# Pairing a minibinder with a strand of a bacterial thioesterase

An exposed β-strand poses two chemical problems at once. Its backbone offers hydrogen bonds only to a partner lying in register, while its side chains mix greasy and charged groups that need different neighbours. The site here presented such a strand, on a thioesterase superfamily protein from Pseudomonadota, and the binder was a 68-residue miniprotein.

Target sequence: MILNDLKSVAEDLVQRPGSHAGCMVCGDDSLLGLKFQGGAEGVETRLRASRLWQGYDRILHGGMICSLLDAAMTHCLFRHGVEAMTADLQVRFLKPVPCDTELQLRATLLEQRRNLYRLSAELADDTGILARAEARFIQGVAA

Starting binder: GKKWKAYVIVVVYASDDDDGYTVDVRIVFIYLDDDDEEINDLFEEILEEVLEEVKKNKNFVVIVFKFS

In silico complex, binder last:
Amino acid sequence: MILNDLKSVAEDLVQRPGSHAGCMVCGDDSLLGLKFQGGAEGVETRLRASRLWQGYDRILHGGMICSLLDAAMTHCLFRHGVEAMTADLQVRFLKPVPCDTELQLRATLLEQRRNLYRLSAELADDTGILARAEARFIQGVAA
Amino acid sequence: GKKWKAYVIVVVYASDDDDGYTVDVRIVFIYLDDDDEEINDLFEEILEEVLEEVKKNKNFVVIVFKFS
Repeated sequence: MILNDLKSVAEDLVQRPGSHAGCMVCGDDSLLGLKFQGGAEGVETRLRASRLWQGYDRILHGGMICSLLDAAMTHCLFRHGVEAMTADLQVRFLKPVPCDTELQLRATLLEQRRNLYRLSAELADDTGILARAEARFIQGVAA
Repeated sequence: GKKWKAYVIVVVYASDDDDGYTVDVRIVFIYLDDDDEEINDLFEEILEEVLEEVKKNKNFVVIVFKFS
């Protein structure tokens, strides 16, 4: 059932709303071009960070790490049909993140209370977690 | 629009461990709209939490950006 397997993978791909099309992380013309795949309760992707995003030599810029983690959580909300604004982003930097290495980025929904959503995200490589985040998002802002 | 008040608050916590530093960064985005009390209450609760945490912590840097 190869066709059903392909349909299953396609159905797991997180759909980005049109209002997010210009995102620097996942937009159609973005330098990163990340696409997230959904699982049972979260989203994930793999990426290879470019030296163009370095801070110190060959080390991924801290601001880019925050952007990646936030984007993962934002796409987790897209999978749940939610468009919400980041209200609170807490990032813990555990290890330097080398450019030009394979990284895994994943996010999951932890909690929902009406308009308030709490999520977590992790950026990891084969040595373990390099950075992690928790965030709260509020639906219904500015629209 | 013209009823919006927006703030970005950046709090950086530094560990004082000798060799095993961890750095925590908290970025808070507050959007207040006079026409939506429920949303404002949520943001104000978050702001109060952040201010209480800042009062409790010894090792932090706070930067506030205000937009109008």

All structures and outcomes were computed, and no experiment supports these predictions of interface quality.

In the starting model, the binder's second strand paired with the target backbone at Ala87, Leu89, Val91 and Phe93. The binder's first helix lay against target Asp88, Asn115, Arg136, Ile138 and Val141. Throughout, residues numbered below 60 belong to the binder and those above 60 to the target.

A script chose the replacements. Each candidate was built from and compared with the reference, meaning the best design up to that point, initially the starting binder.

## F29L and Y31W

Phe29 rested on target Thr86 and Ala87 and shared a backbone hydrogen bond with Ala87, while Tyr31 lay against Met85 and Val141. The predicted effect of replacing both was negative. The candidate had no reliable placement on the target. Leucine may have covered too little surface, or tryptophan demanded too much room.

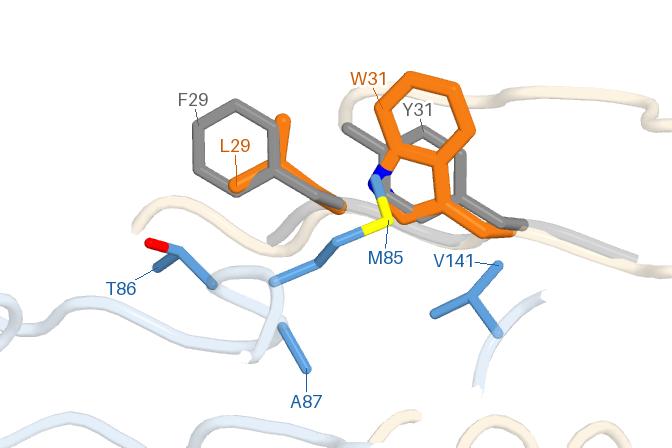
F29L and Y31W near target Met85, Thr86, Ala87 and Val141, with old side chains gray, new ones orange and target residues blue. Only one of the repeated predictions is pictured each time, with dashes for its possible hydrogen bonds; the description keeps to bonds found in a majority of the models.

## F43Y

Phe43 reached from the helix to target Ala87, Ile138 and Val141. Adding a hydroxyl had a neutral predicted effect, and the reference stayed. Tyrosine touched the same residues, and Thr22 gained contact with Arg92. The retained ring probably did the same job in this nonpolar patch.

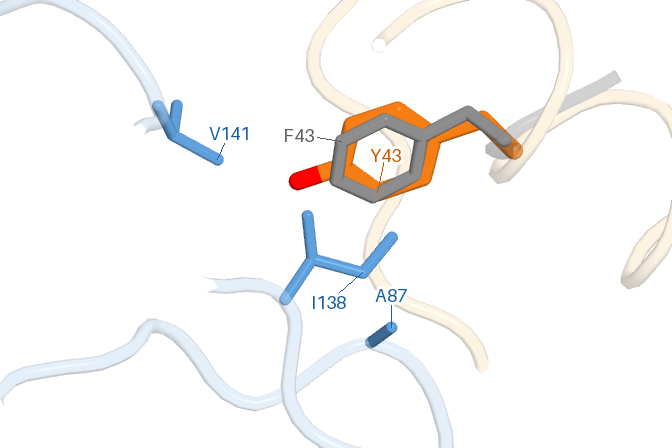
F43Y beside target Ala87, Ile138 and Val141.

## I27Y and F29I

Ile27 both packed against target Leu89 and bonded to its backbone, as Phe29 did with Ala87. For this pair, the predicted effect was negative. No dependable pose emerged. Isoleucine generally suits strands, so side-chain shape seemed a likelier cause than backbone preference, though either replacement could have been responsible.

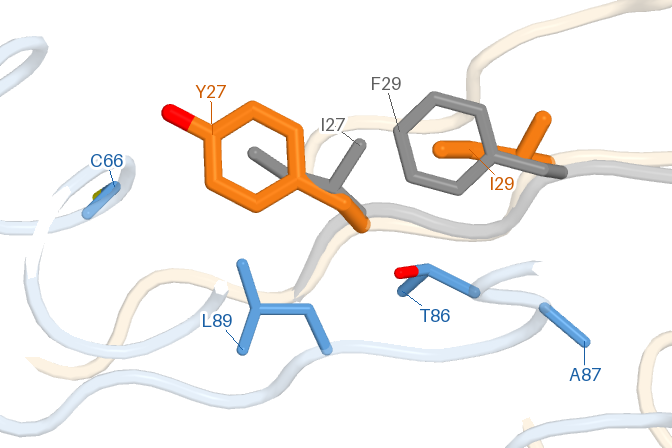
I27Y and F29I with target Cys66, Thr86, Ala87 and Leu89.

## V28F and I46W

Val28 only grazed target Ala87 and Asp88, and Ile46 leaned on Asp88. Enlarging both had a negative predicted effect. The binder's position became uncertain, perhaps because two bulky rings crowded the space around Asp88.

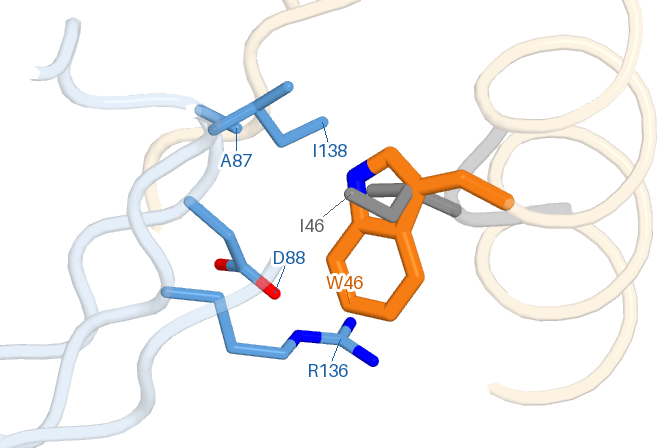
I46W, laid onto the earlier design's pose, near target Ala87, Asp88, Arg136 and Ile138.

## D24E

Asp24 lay against target Arg92 and formed a salt bridge with it. The predicted effect of the longer acid was neutral, so it was not kept. Glu24 merely brushed Gln90, Val91 and Arg92. Losing the bridge at no evident cost suggested that it was dispensable.

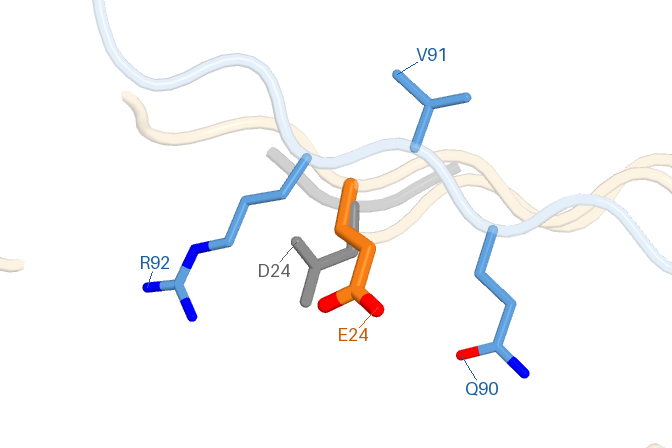
D24E beside target Gln90, Val91 and Arg92.

## L42I and F43L

Leu42 touched target Asn115 and Ile138, next to Phe43 on its nonpolar patch. Here the predicted effect was negative. The model could not settle on a binding arrangement. Leucine removed the ring that tyrosine had preserved, and β-branched isoleucine suits helices less well than leucine, so either might have loosened the packing.

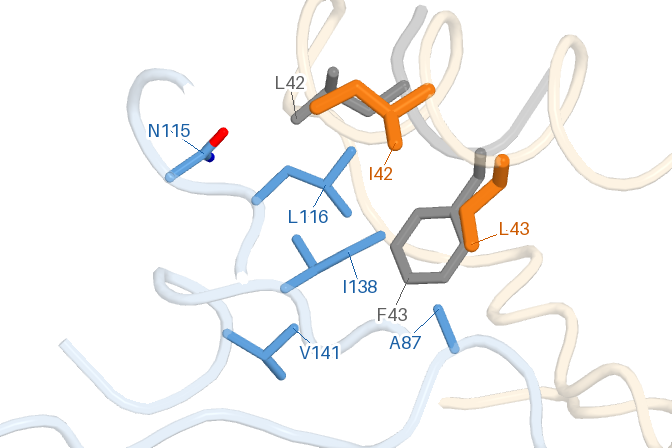
L42I and F43L with target Ala87, Asn115, Leu116, Ile138 and Val141.

## D36E and E38S

Asp36, in a loop, had no lasting target contact, and Glu38 just reached Arg114. These replacements were neutral in predicted effect and were set aside. Neither new residue engaged the target consistently, as might be expected at the interface's fringe.

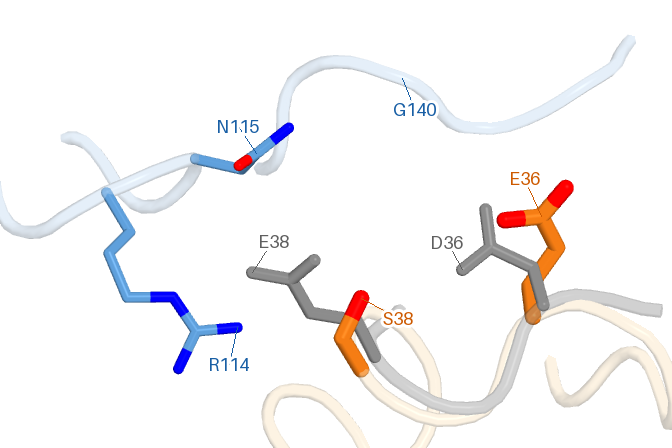
E38S and D36E with target Arg114, Asn115 and Gly140.

## Y21D

Tyr21, early in the second strand, made no stable contact with the target. The predicted effect of aspartate was positive, and this candidate became the reference. Asp21 made no stable contact either, but Tyr13 now hydrogen-bonded to Gln90, and Asp17 and Asp19 formed salt bridges with Arg92. The benefit was probably indirect, perhaps through a shift of the neighbouring acidic segment toward the arginine.

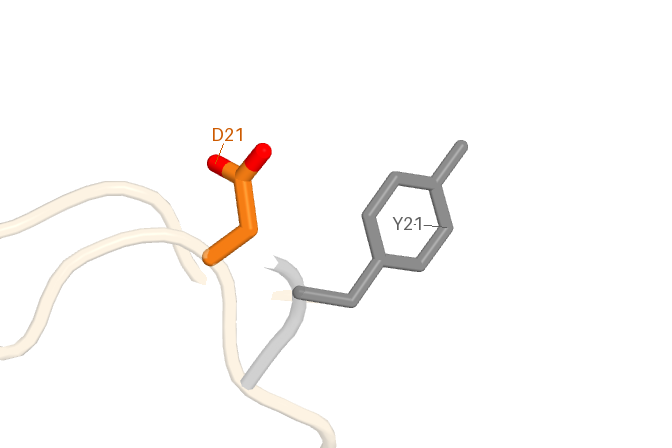
Y21D, with no target residue near enough to be drawn.

## V28L and F43Y

Val28 still skimmed target Ala87 and Asp88, and Phe43 still covered Ala87, Ile138 and Val141. Together the replacements had a positive predicted effect, and both were carried forward. Leu28 reached far enough to pack against Asp88, Tyr43 kept the ring's contacts, and Ile27 lost its packing with Leu89. Since F43Y alone had been neutral, leucine was the likelier contributor, although that comparison came from an earlier reference.

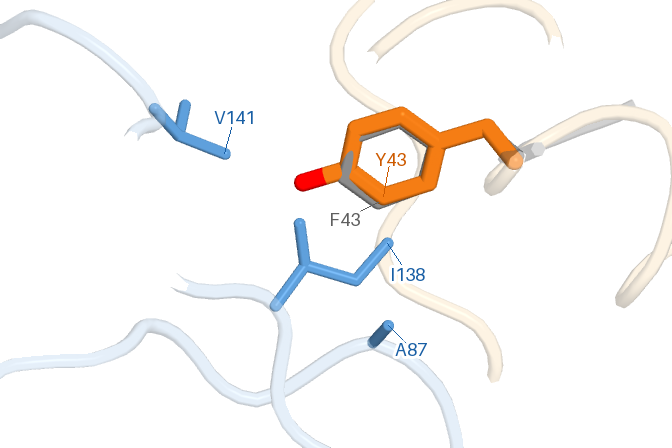
F43Y against target Ala87, Ile138 and Val141.

## D17S and L28Q

Asp17 paired with the charge of target Arg92, and Leu28 rested on Asp88. The predicted effect was neutral, leaving the reference in place. Ser17 hydrogen-bonded to Arg92, Gln28 both packed against and hydrogen-bonded to Asp88, and Ile27 regained Leu89. Position 28 apparently accepted a polar side chain of similar reach.

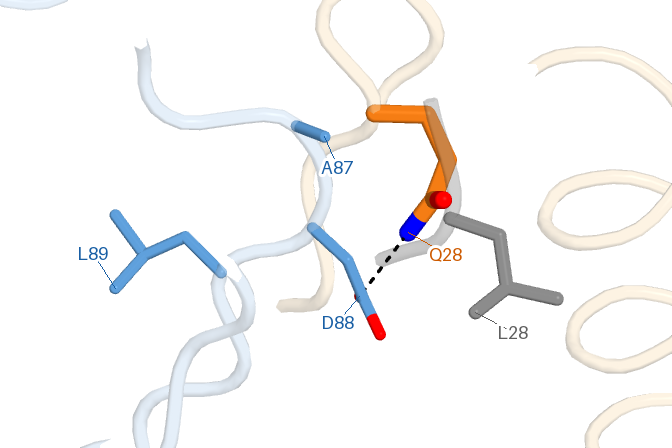
L28Q near target Ala87, Asp88 and Leu89.

## L28F and F29L

Leu28 and Phe29 together covered target Thr86 through Asp88. Swapping their side chains had a strongly negative predicted effect. No trustworthy pose remained, although the overall composition was identical. Adjacent strand residues point to opposite faces, so a ring at 28 presumably could not stand in for one at 29.

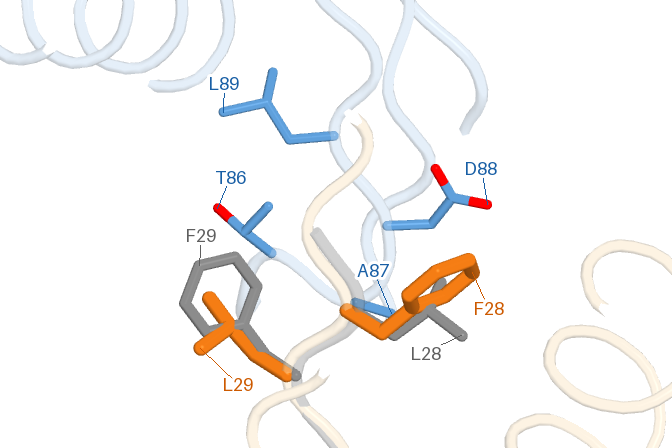
F29L and L28F with target Thr86, Ala87, Asp88 and Leu89.

## V23P and D24E

Val23 shared a backbone hydrogen bond with target Phe93, and Asp24 lay against Arg92 in a salt bridge. The predicted effect was positive, making this the new reference. Pro23 kept the backbone bond, which proline can make only through its carbonyl, and added packing against Phe93. Glu24 retained the Arg92 contacts and hydrogen-bonded to Gln90, while Ser15 and Asp17 lost their bonds to Arg92. Because D24E alone had been neutral earlier, proline may have helped by stiffening the strand's end and positioning the glutamate.

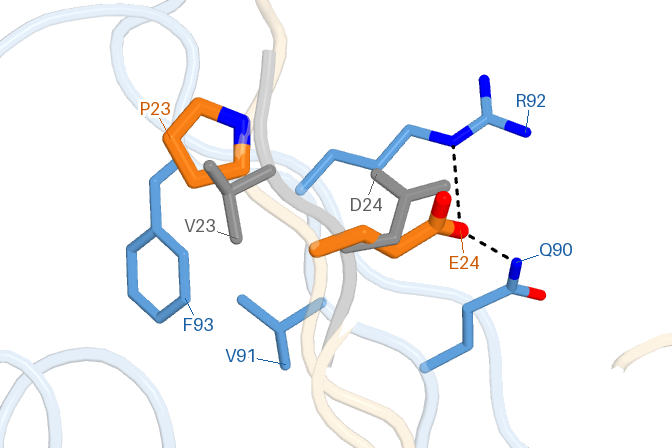
D24E and V23P along target Gln90, Val91, Arg92 and Phe93.

## L28T and F29Y

Leu28 sat against target Asp88, and Phe29 against Thr86 and Ala87. This combination proved negative in predicted effect. Tyr29 preserved the contacts of phenylalanine, but Thr28 hardly reached Ala87 and Asp88, and Glu24 lost its bond to Gln90. New helix contacts, from Ile39 to Asn115 and Ile138 and from Leu42 to Asn115, did not compensate. Threonine was plausibly too short, though the added hydroxyl at 29 could also have mattered.

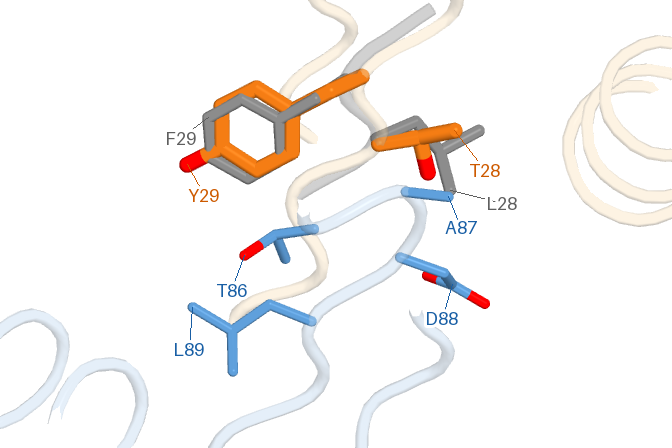
F29Y and L28T beside target Thr86, Ala87, Asp88 and Leu89.

## L28R and F29I

The next candidate also altered Leu28, on target Asp88, and Phe29, on Thr86 and Ala87. Its predicted effect was strongly negative. The binder could not be placed with confidence. Arginine might have paired with Asp88, but it also brought positive charge toward Arg136. Moreover, every candidate lacking a ring at 29 had lost its pose, though always with another replacement present.

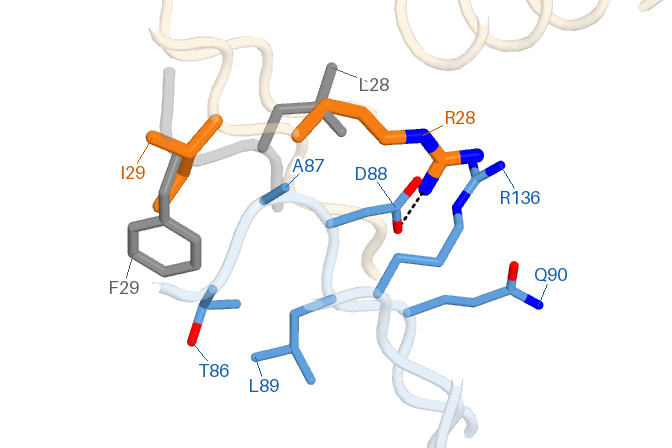
F29I and L28R with the target stretch from Thr86 to Gln90, and Arg136.

## E49V

Glu49 formed a salt bridge from the helix to target Arg136. With valine there, the predicted effect was negative. Val49 made only glancing contact with the arginine. The lost charge pairing was one possible cause, and valine's poor fit to helical backbones was another.

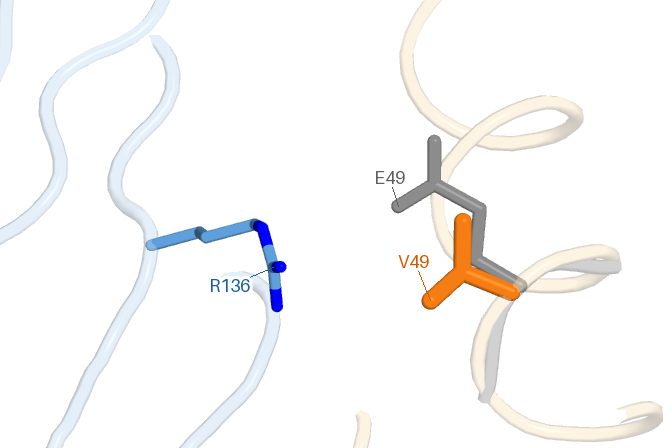
E49V near target Arg136, with the old binder laid onto the new pose.

## P23L and E49P

Pro23 packed against and bonded to target Phe93, while Glu49 paired with Arg136. Replacing them gave a negative predicted effect. Leu23 kept the Phe93 contacts, but Pro49 had no persistent partner and Glu24 lost its bond to Gln90. Proline lacks the amide hydrogen that a helix needs, so distortion at 49 was plausible, as was lost rigidity at 23.

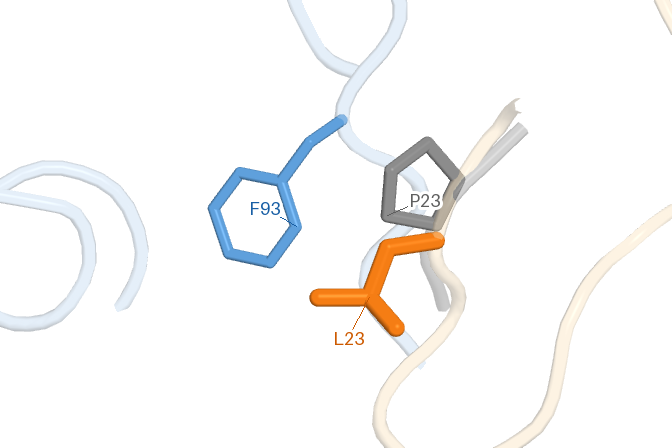
P23L beside target Phe93.

## E24A and E49A

Glu24 engaged target Gln90 and Arg92, and Glu49 engaged Arg136. Trimming both to alanine was neutral in predicted effect, and the reference kept its glutamates. Ala24 still touched Arg92, while Ala49 had no steady contact. Asp17 recovered its salt bridge to Arg92, and Asp18 and Thr22 met Leu94, possibly offsetting the losses. Since alanine favors helices, the earlier setbacks at 49 may have reflected backbone preference more than charge.

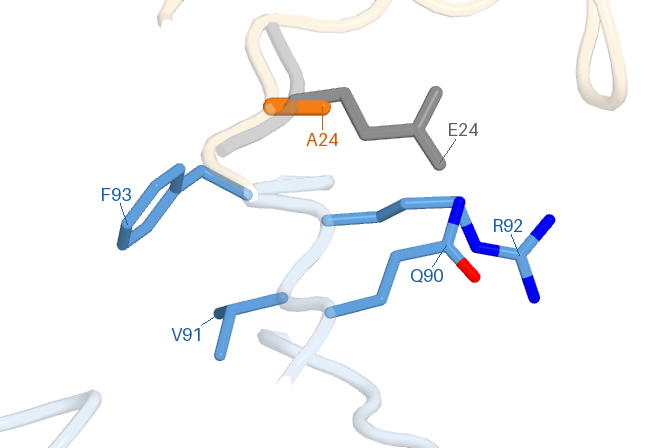
E24A with target Gln90, Val91, Arg92 and Phe93.

## T22V and N57L

Thr22 lay against target Arg92, whereas Asn57, in a loop, had no regular target contact. The predicted effect was positive, and both replacements entered the reference. Val22 packed against Leu94 as well as Arg92, Val25 gained packing with Val91, and Leu57 stayed clear of the target. Exchanging a hydroxyl for a methyl probably suited Leu94, but an indirect contribution from Leu57 could not be excluded.

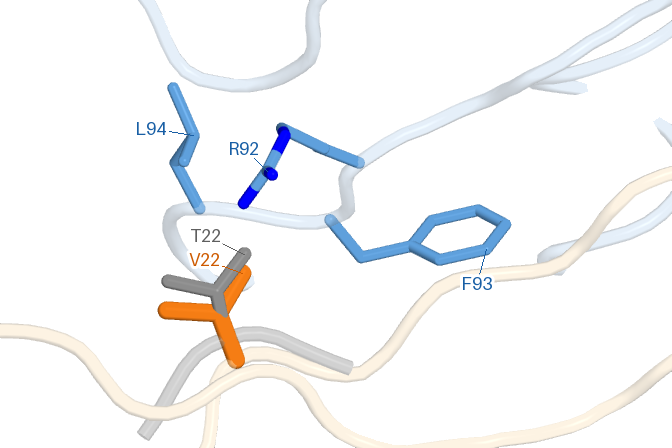
T22V near target Arg92, Phe93 and Leu94.

## What the target wanted from a binder

That last reference was the best design overall, carrying Y21D, T22V, V23P, D24E, V28L, F43Y and N57L. Relative to the start, the predicted effect was strongly positive, and the interface was modelled with confidence.

Final binder: GKKWKAYVIVVVYASDDDDGDVPEVRILFIYLDDDDEEINDLYEEILEEVLEEVKKLKNFVVIVFKFS

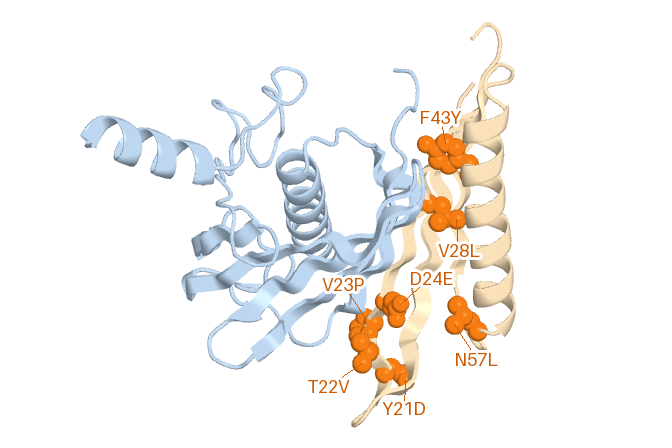
The whole final complex, with the target pale blue, the binder pale orange and side chains differing from the start as orange spheres.

The predictions favored a strand held in register, with binder positions 23, 25, 27 and 29 bonded to target Phe93, Val91, Leu89 and Ala87. At one end, they favored valine at 22 and proline at 23 against Leu94 and Phe93, with aspartate nearby at 21. At the other, they favored keeping Phe29 and Tyr31 over Met85 to Ala87, and phenylalanine or tyrosine at 43 against Ala87, Ile138 and Val141.

Around target Asp88, medium-sized side chains fared best: leucine or glutamine at 28 and isoleucine at 46. Arg26 supplied a salt bridge there despite lying near Arg136, but was never varied. Acids at 24 and 49 complemented Arg92 and Arg136, yet appeared replaceable by alanine.

The predictions disfavored valine or proline at helical position 49, aliphatic side chains at 29 or 43, and bulky rings or arginine near Asp88. Most of these warnings came from paired replacements, so they applied more firmly to the combinations than to any single residue.